Designing a minibinder against a DUF4440 domain-containing protein

The site on this DUF4440 domain-containing protein, from an unclassified Rheinheimera, poses a problem of mixed chemistry. Its β-strands display valine, leucine and isoleucine among polar and charged side chains, so a binder has to cover greasy surface while accommodating groups that prefer water. The starting design, a 66-residue minibinder, lays two helices across these strands. All structures and outcomes here come from calculation, and none from laboratory measurement.

Target sequence: MQFYQHFSLAMLLAAVSNPLWAHGKSSSTEGVNSAVYQSAAGQVVQQFHQALQQGNRDLVLAQLSPSVQIFEGGAVERSRDEYKAHHLDADINYLKQVSSELLEQQIEIIGDVAYAVSRSSQKGEIKGKKIDRTGTESLVLRNIKGQWQIVLVHWS

Starting binder: MKFNEEDEEIYRSALSIIDFLKKMGNISEKDLLKIAELLKKSLIKIFGDEEVMDKIFKLIREKIKQ

Here is the predicted structure of the unmutated complex.
Amino acid sequence: MQFYQHFSLAMLLAAVSNPLWAHGKSSSTEGVNSAVYQSAAGQVVQQFHQALQQGNRDLVLAQLSPSVQIFEGGAVERSRDEYKAHHLDADINYLKQVSSELLEQQIEIIGDVAYAVSRSSQKGEIKGKKIDRTGTESLVLRNIKGQWQIVLVHWS
Amino acid sequence: MKFNEEDEEIYRSALSIIDFLKKMGNISEKDLLKIAELLKKSLIKIFGDEEVMDKIFKLIREKIKQ
């Protein structure tokens, strides 16, 4: 399932640099909203991406609802446990070989719901084959009992 | 579907968000339409092409009202 492996790496959306201090740009996104990045929901999105980039399995899973739905390339994981069992290690391994640069991201918070939509540039090499593509990610988050959790992931 | 492959994927991504929110069952139709408008503006900033987004979100709104 080479195609799914490539695309499950929308974790390539690791927004590694912007929230940490930087106004030195590694991404040229219009519409990056610093107030949204300071929000609790925005921090969950950033931690999700940073944890994937770092290979921190527990921290990745901590951002997900137990009932999260994850769609990629016609495949679906229907829970956090399914993602952990079938998909997570492949995502982490891909990011060891393919770098990701966030191109554009928009986050909106509406009451106890939020969404994050983004594009990233994915470049690297797997088993001698070059990867050079643009990926997209859609996230939905909910505030459940004071804690923001990712409830939907769509990678394409 | 009348979209090219790239526009079709944008449509599917937007529909995934809206359909998920609708199935949650606690968001009114009026609030879903407001969220769809915000999402349309967000996707215009990401992909450009306001005309394509108008067409996509006409279909999204129809799905919300079903």

Target residues are always marked as such, and all others belong to the binder. Each variant is made from and compared with the baseline, the best design so far.

1. I35 rests on target I110, while I46 lies against target E104, Q106, V117 and R119. What do I35M and I46N do to the second helix's fit? Result: Predicted binding is much weaker, and the starting design remains the baseline. The variant has no reliable bound model, so its contacts are unknown. A polar asparagine probably covers target V117 poorly, though the methionine may share the blame.

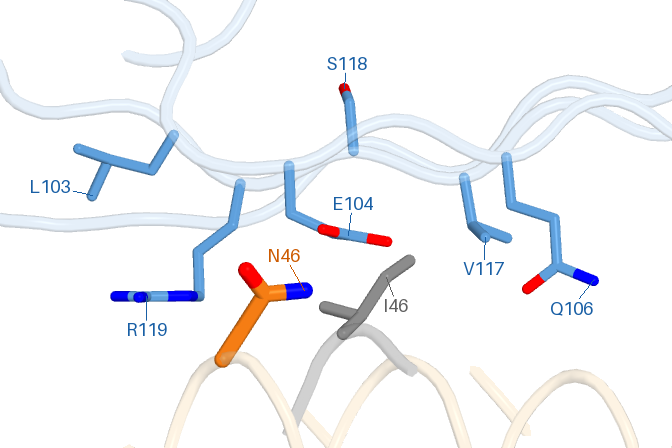
I46N beside target E104, Q106, V117 and R119, with the old side chain gray, the new one orange and target residues blue. Throughout, dashed lines are the polar contacts of just the one model drawn; the discussion ignores those that don't recur across predictions.

2. F20, in the first helix, covers target V140, V151 and L152. L39, in the second, touches target Y115 and forms a backbone hydrogen bond with it. How does F20I with L39I fare? Result: The calculation strongly disfavors the pair and cannot place the binder with confidence. Both positions stay hydrophobic, which suggests that side-chain shape matters too.

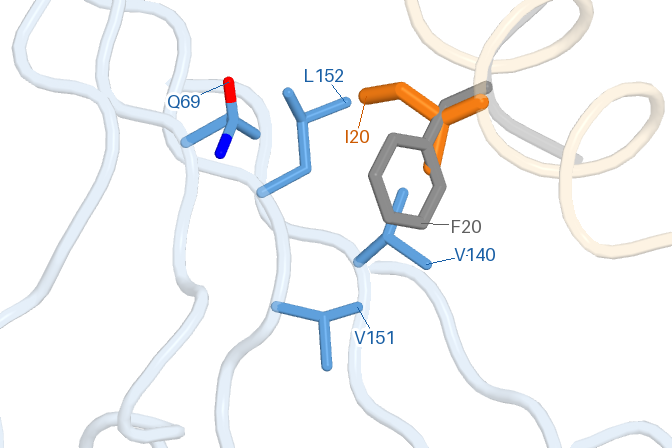
F20I, overlaid on the baseline pose, with target Q69, V140, V151 and L152.

3. The loop residue I27 grazes target V113, and F47 lies on target R119 and T136. What follows from I27M and F47R? Result: Predicted affinity decreases sharply. No dependable complex emerges, but a plausible cause is the exchange of an aromatic ring, which can lie favorably against arginine, for a positive charge that would repel it.

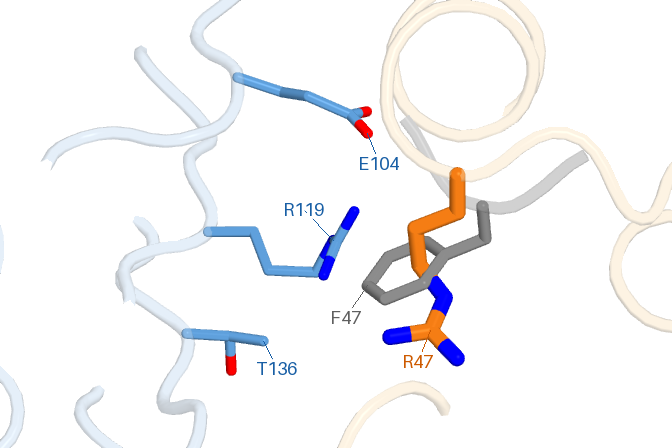
F47R with target E104, R119 and T136.

4. I17 contacts target S138 and V140, one helical turn from where F20 meets the hydrophobic patch. What is the effect of I17L with F20M? Result: This is a far poorer predicted binder, with no trustworthy pose. Leucine moves a branch point and methionine replaces a flat ring with a flexible chain, and either could loosen the fit around target V140.

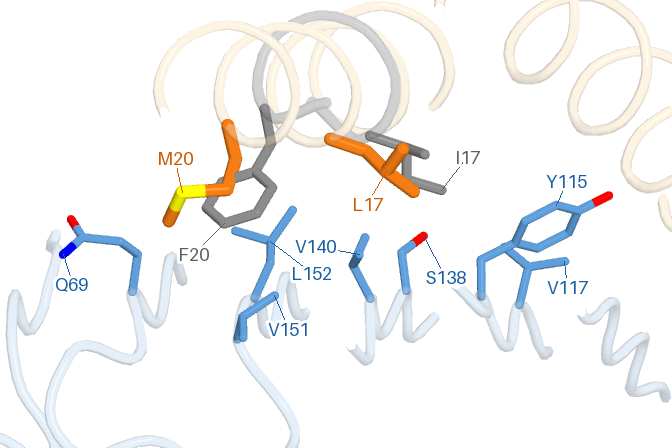
F20M and I17L with target S138, V140, V151 and L152.

5. I17 sits on target S138 and V140, and L39 on target Y115. What if I17L is paired with L39F? Result: Predicted binding is again much weaker, and the binding mode is unresolved. The larger ring may crowd target Y115, but its effect cannot be separated from that of I17L.

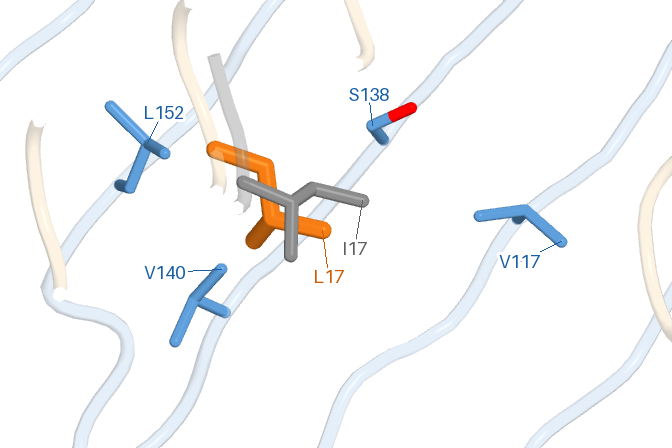
I17L with target V117, S138, V140 and L152.

6. S13, in the first helix, lightly brushes target S138, H154 and S156, while N26 in the loop just reaches target R142. How do S13G and N26L compare with the baseline? Result: Predicted binding is stronger, and this variant becomes the baseline. Both new residues make only marginal contact, but I17 now also reaches target Y115. Removing the serine side chain may let the helix settle against the sheet, although neither substitution is tested alone.

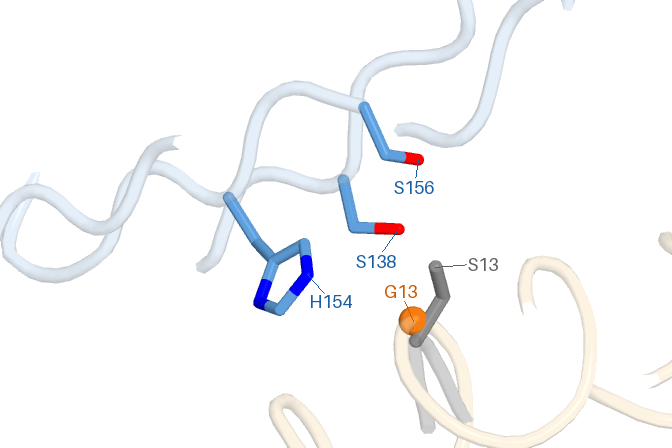
S13G with target S138, H154 and S156.

7. F20 still covers target V140, V151 and L152, and L39 still meets target Y115. What happens with F20I and L39M? Result: Predicted affinity falls steeply, and the model gives no convincing placement. F20I has now fared badly with two different partners, which is consistent with a need for the ring, but both variants also alter L39.

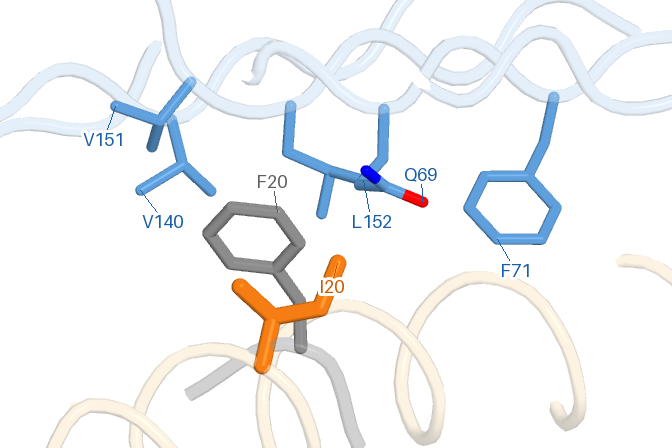
F20I with target Q69, F71, V140, V151 and L152.

8. L26 skims target R142. L38 leans on target I110 and has a backbone hydrogen bond with target Y115. What comes of L26R and L38H? Result: The pair is disfavored by the calculation. H38 keeps both interactions and adds packing against target Y115, while I17 loses its contact with that ring. R26 brings a positive charge close to target R142, so repulsion is a likely contributor.

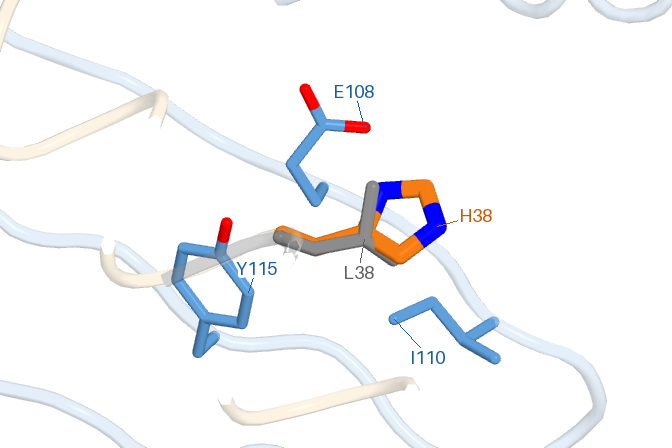
L38H with target E108, I110 and Y115.

9. With F20 on the hydrophobic patch and L26 at the edge of target R142, what do F20L and L26E bring? Result: Predicted binding is far weaker. E26 forms a salt bridge with target R142, L20 touches the same three residues as the phenylalanine, and L21 gains target V113, although I17 loses target Y115. These contacts do not explain so large a drop. Leucine may simply fill the patch less completely.

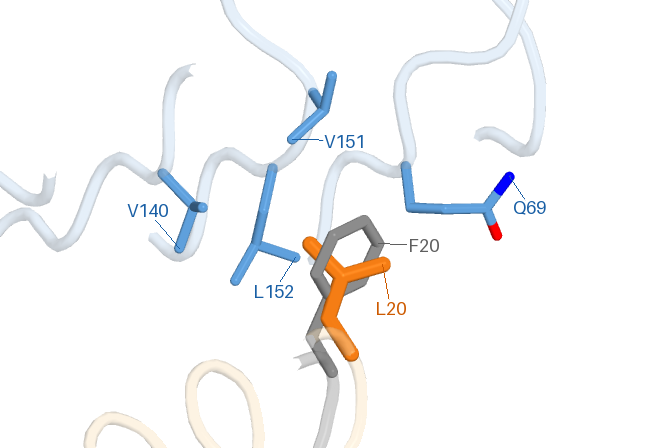
F20L with target Q69, V140, V151 and L152.

10. S16 touches and hydrogen-bonds to target H154, and M24 lies along target R142. How does the first helix respond to S16P and M24K? Result: The variant is a much poorer predicted binder and cannot be positioned reliably. Proline removes the hydroxyl and tends to disrupt helices, while lysine would put like charges together. Either could be responsible.

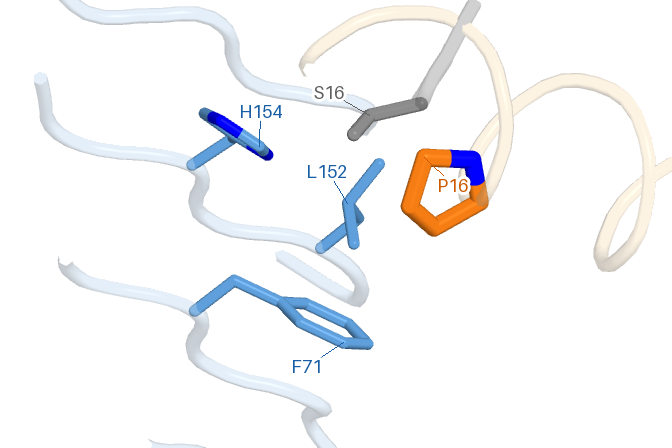
S16P, overlaid on the baseline pose, with target F71, L152 and H154.

11. F20 spans target V140, V151 and L152, and L38 meets target I110 and Y115. Where do F20V and L38E lead? Result: Predicted affinity decreases greatly. The short valine no longer reaches target V151, and E38 sits near the like charge of target E108. L21 gains target V113 and V140, while I17 loses target Y115. Reduced coverage and repulsion are both plausible causes.

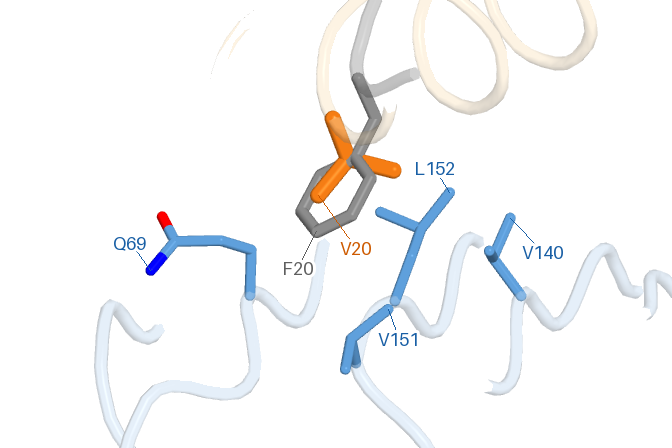
F20V with target Q69, V140, V151 and L152.

12. In the baseline, I17 touches target Y115, S138 and V140, and L39 shares that tyrosine. What changes with I17M and L39M? Result: The calculation heavily disfavors the variant and yields no credible bound structure. Methionine is similar in size to the residues it replaces, but its flexible, unbranched chain may reproduce their packing poorly.

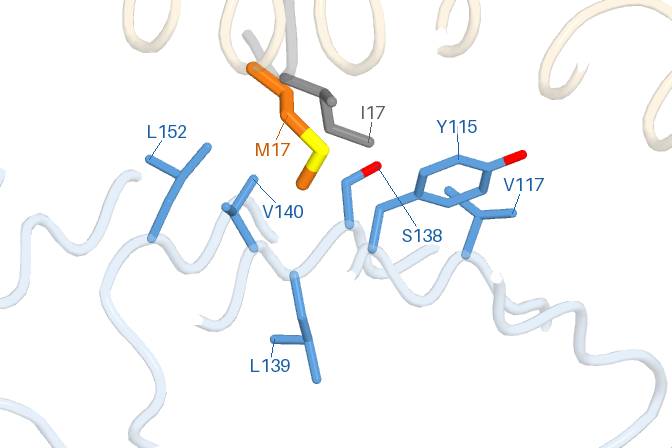
I17M, overlaid on the baseline pose, with target Y115, V117, S138 and V140.

13. S16 hydrogen-bonds to target H154, and L26 makes glancing contact with target R142. How do S16F and L26V perform? Result: Predicted binding is weaker. F16 contacts target F71, L152 and H154 but cannot make the serine's hydrogen bond, and V26 stays peripheral. L38 gains packing against target Y115, whereas I17 loses target Y115 and V140, and F47 loses target T136. The bulky ring may win local contacts by shifting the rest of the binder.

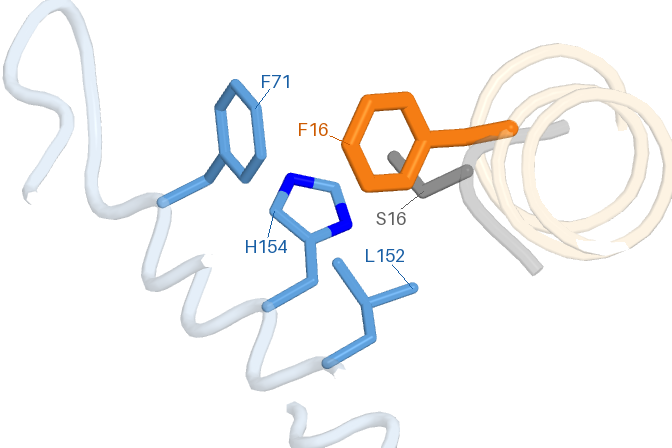
S16F with target F71, L152 and H154.

14. G13 lies just within reach of target S138 and H154. S42, in the second helix, contacts target Q106 and Y115 and hydrogen-bonds to the tyrosine. What is the outcome of G13S with S42D? Result: There is a large decrease in predicted affinity. D42 keeps the hydrogen bond but presses against the negative charge of target E108. I17 and the L38 backbone lose their interactions with target Y115, and K45 loses target Q106. Repulsion probably unsettles the helix, and restoring S13 may add to the cost.

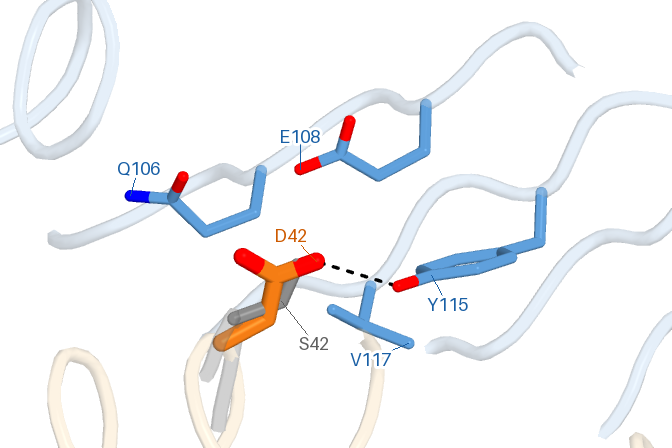
S42D with target Q106, E108, Y115 and V117.

15. G13 has only slight contact with target S138 and H154, as does L21 with target V113 and V140. What do G13T and L21M do in the first helix? Result: They make a poorer predicted binder. M21 settles against target V113, Y115 and V140, and F20 gains target Q69, but T13 adds little and I17 loses target Y115. The added contacts do not explain the decline. Threonine may hinder the close approach that glycine allows.

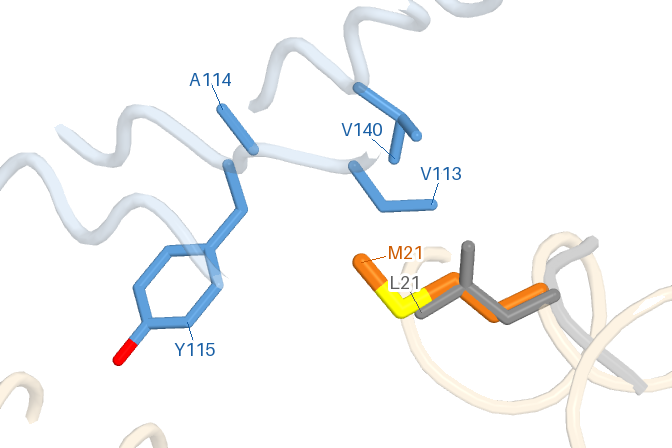
L21M with target V113, A114, Y115 and V140.

16. I17 nestles among target Y115, S138 and V140, while I27 in the loop has no consistent partner on the target. How do I17K and I27E fare? Result: Predicted binding is much weaker, with no well-defined complex. Burying a lysine charge beside target V140 is probably costly, and E27 could also disturb the binder's own fold.

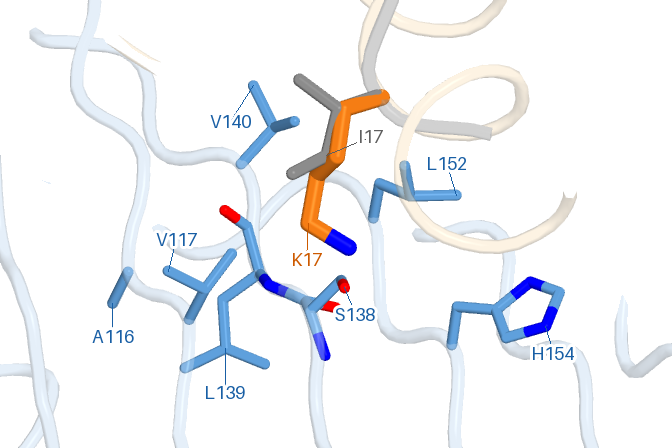
I17K, overlaid on the baseline pose, with target V117, S138, V140 and L152.

17. R12, in the first helix, brushes target H154. L38 rests on target I110, with its backbone hydrogen bond to target Y115. What follows from R12E and L38K? Result: Predicted affinity increases, and both substitutions enter the baseline. K38 keeps the leucine's interactions and E12 remains marginal, so the contacts offer no clear explanation. Lysine's hydrocarbon stem can cover target I110, and its charge may suit nearby target E108, although no salt bridge appears. That would fit the poorer H38 and E38 variants, but R12E could also supply the gain.

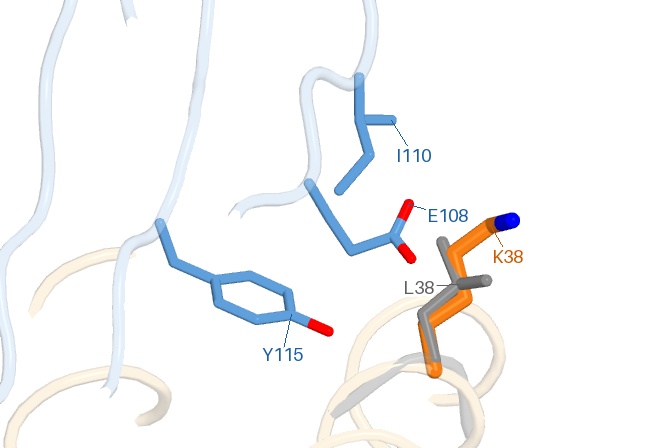
L38K with target E108, I110 and Y115.

The best design overall is variant 17, which carries R12E, S13G, N26L and L38K. It is a far better predicted binder than the starting design, and its interface is modelled with confidence.

Final binder: MKFNEEDEEIYEGALSIIDFLKKMGLISEKDLLKIAEKLKKSLIKIFGDEEVMDKIFKLIREKIKQ

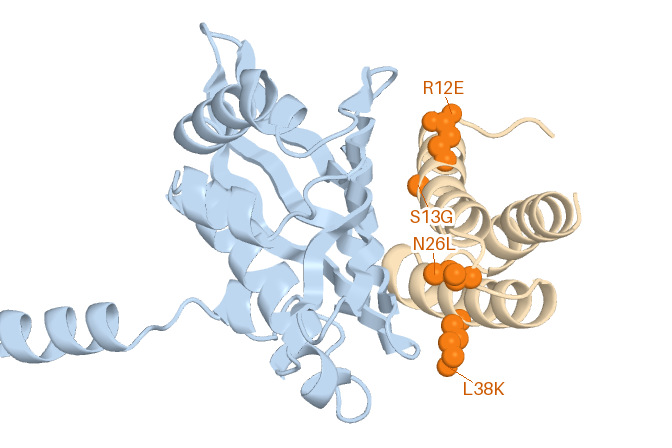
The final complex, with the target pale blue, the binder pale orange and the side chains that differ from the start as orange spheres.

For this target, the predictions favor a closely fitted hydrophobic center, though paired substitutions make each positional preference an inference. The first helix supplies a branched I17 against target Y115, S138 and V140, and an aromatic F20 over target V140, V151 and L152. The second places I35 on target I110, L39 on target Y115, L43 and I46 on target V117, and the ring of F47 on target R119 and T136. Small hydroxyl side chains at S16 and S42 provide hydrogen bonds to target H154 and Y115, respectively.

Around that center, the calculation favors glycine at 13 together with leucine at 26, and glutamate at 12 together with lysine at 38. It disfavors variants that reshape I17, F20 or L39, even conservatively, or that put proline or a bulky ring at 16 or a polar residue at 46. It also argues against acidic side chains near target E108 and basic ones near target R119 or R142.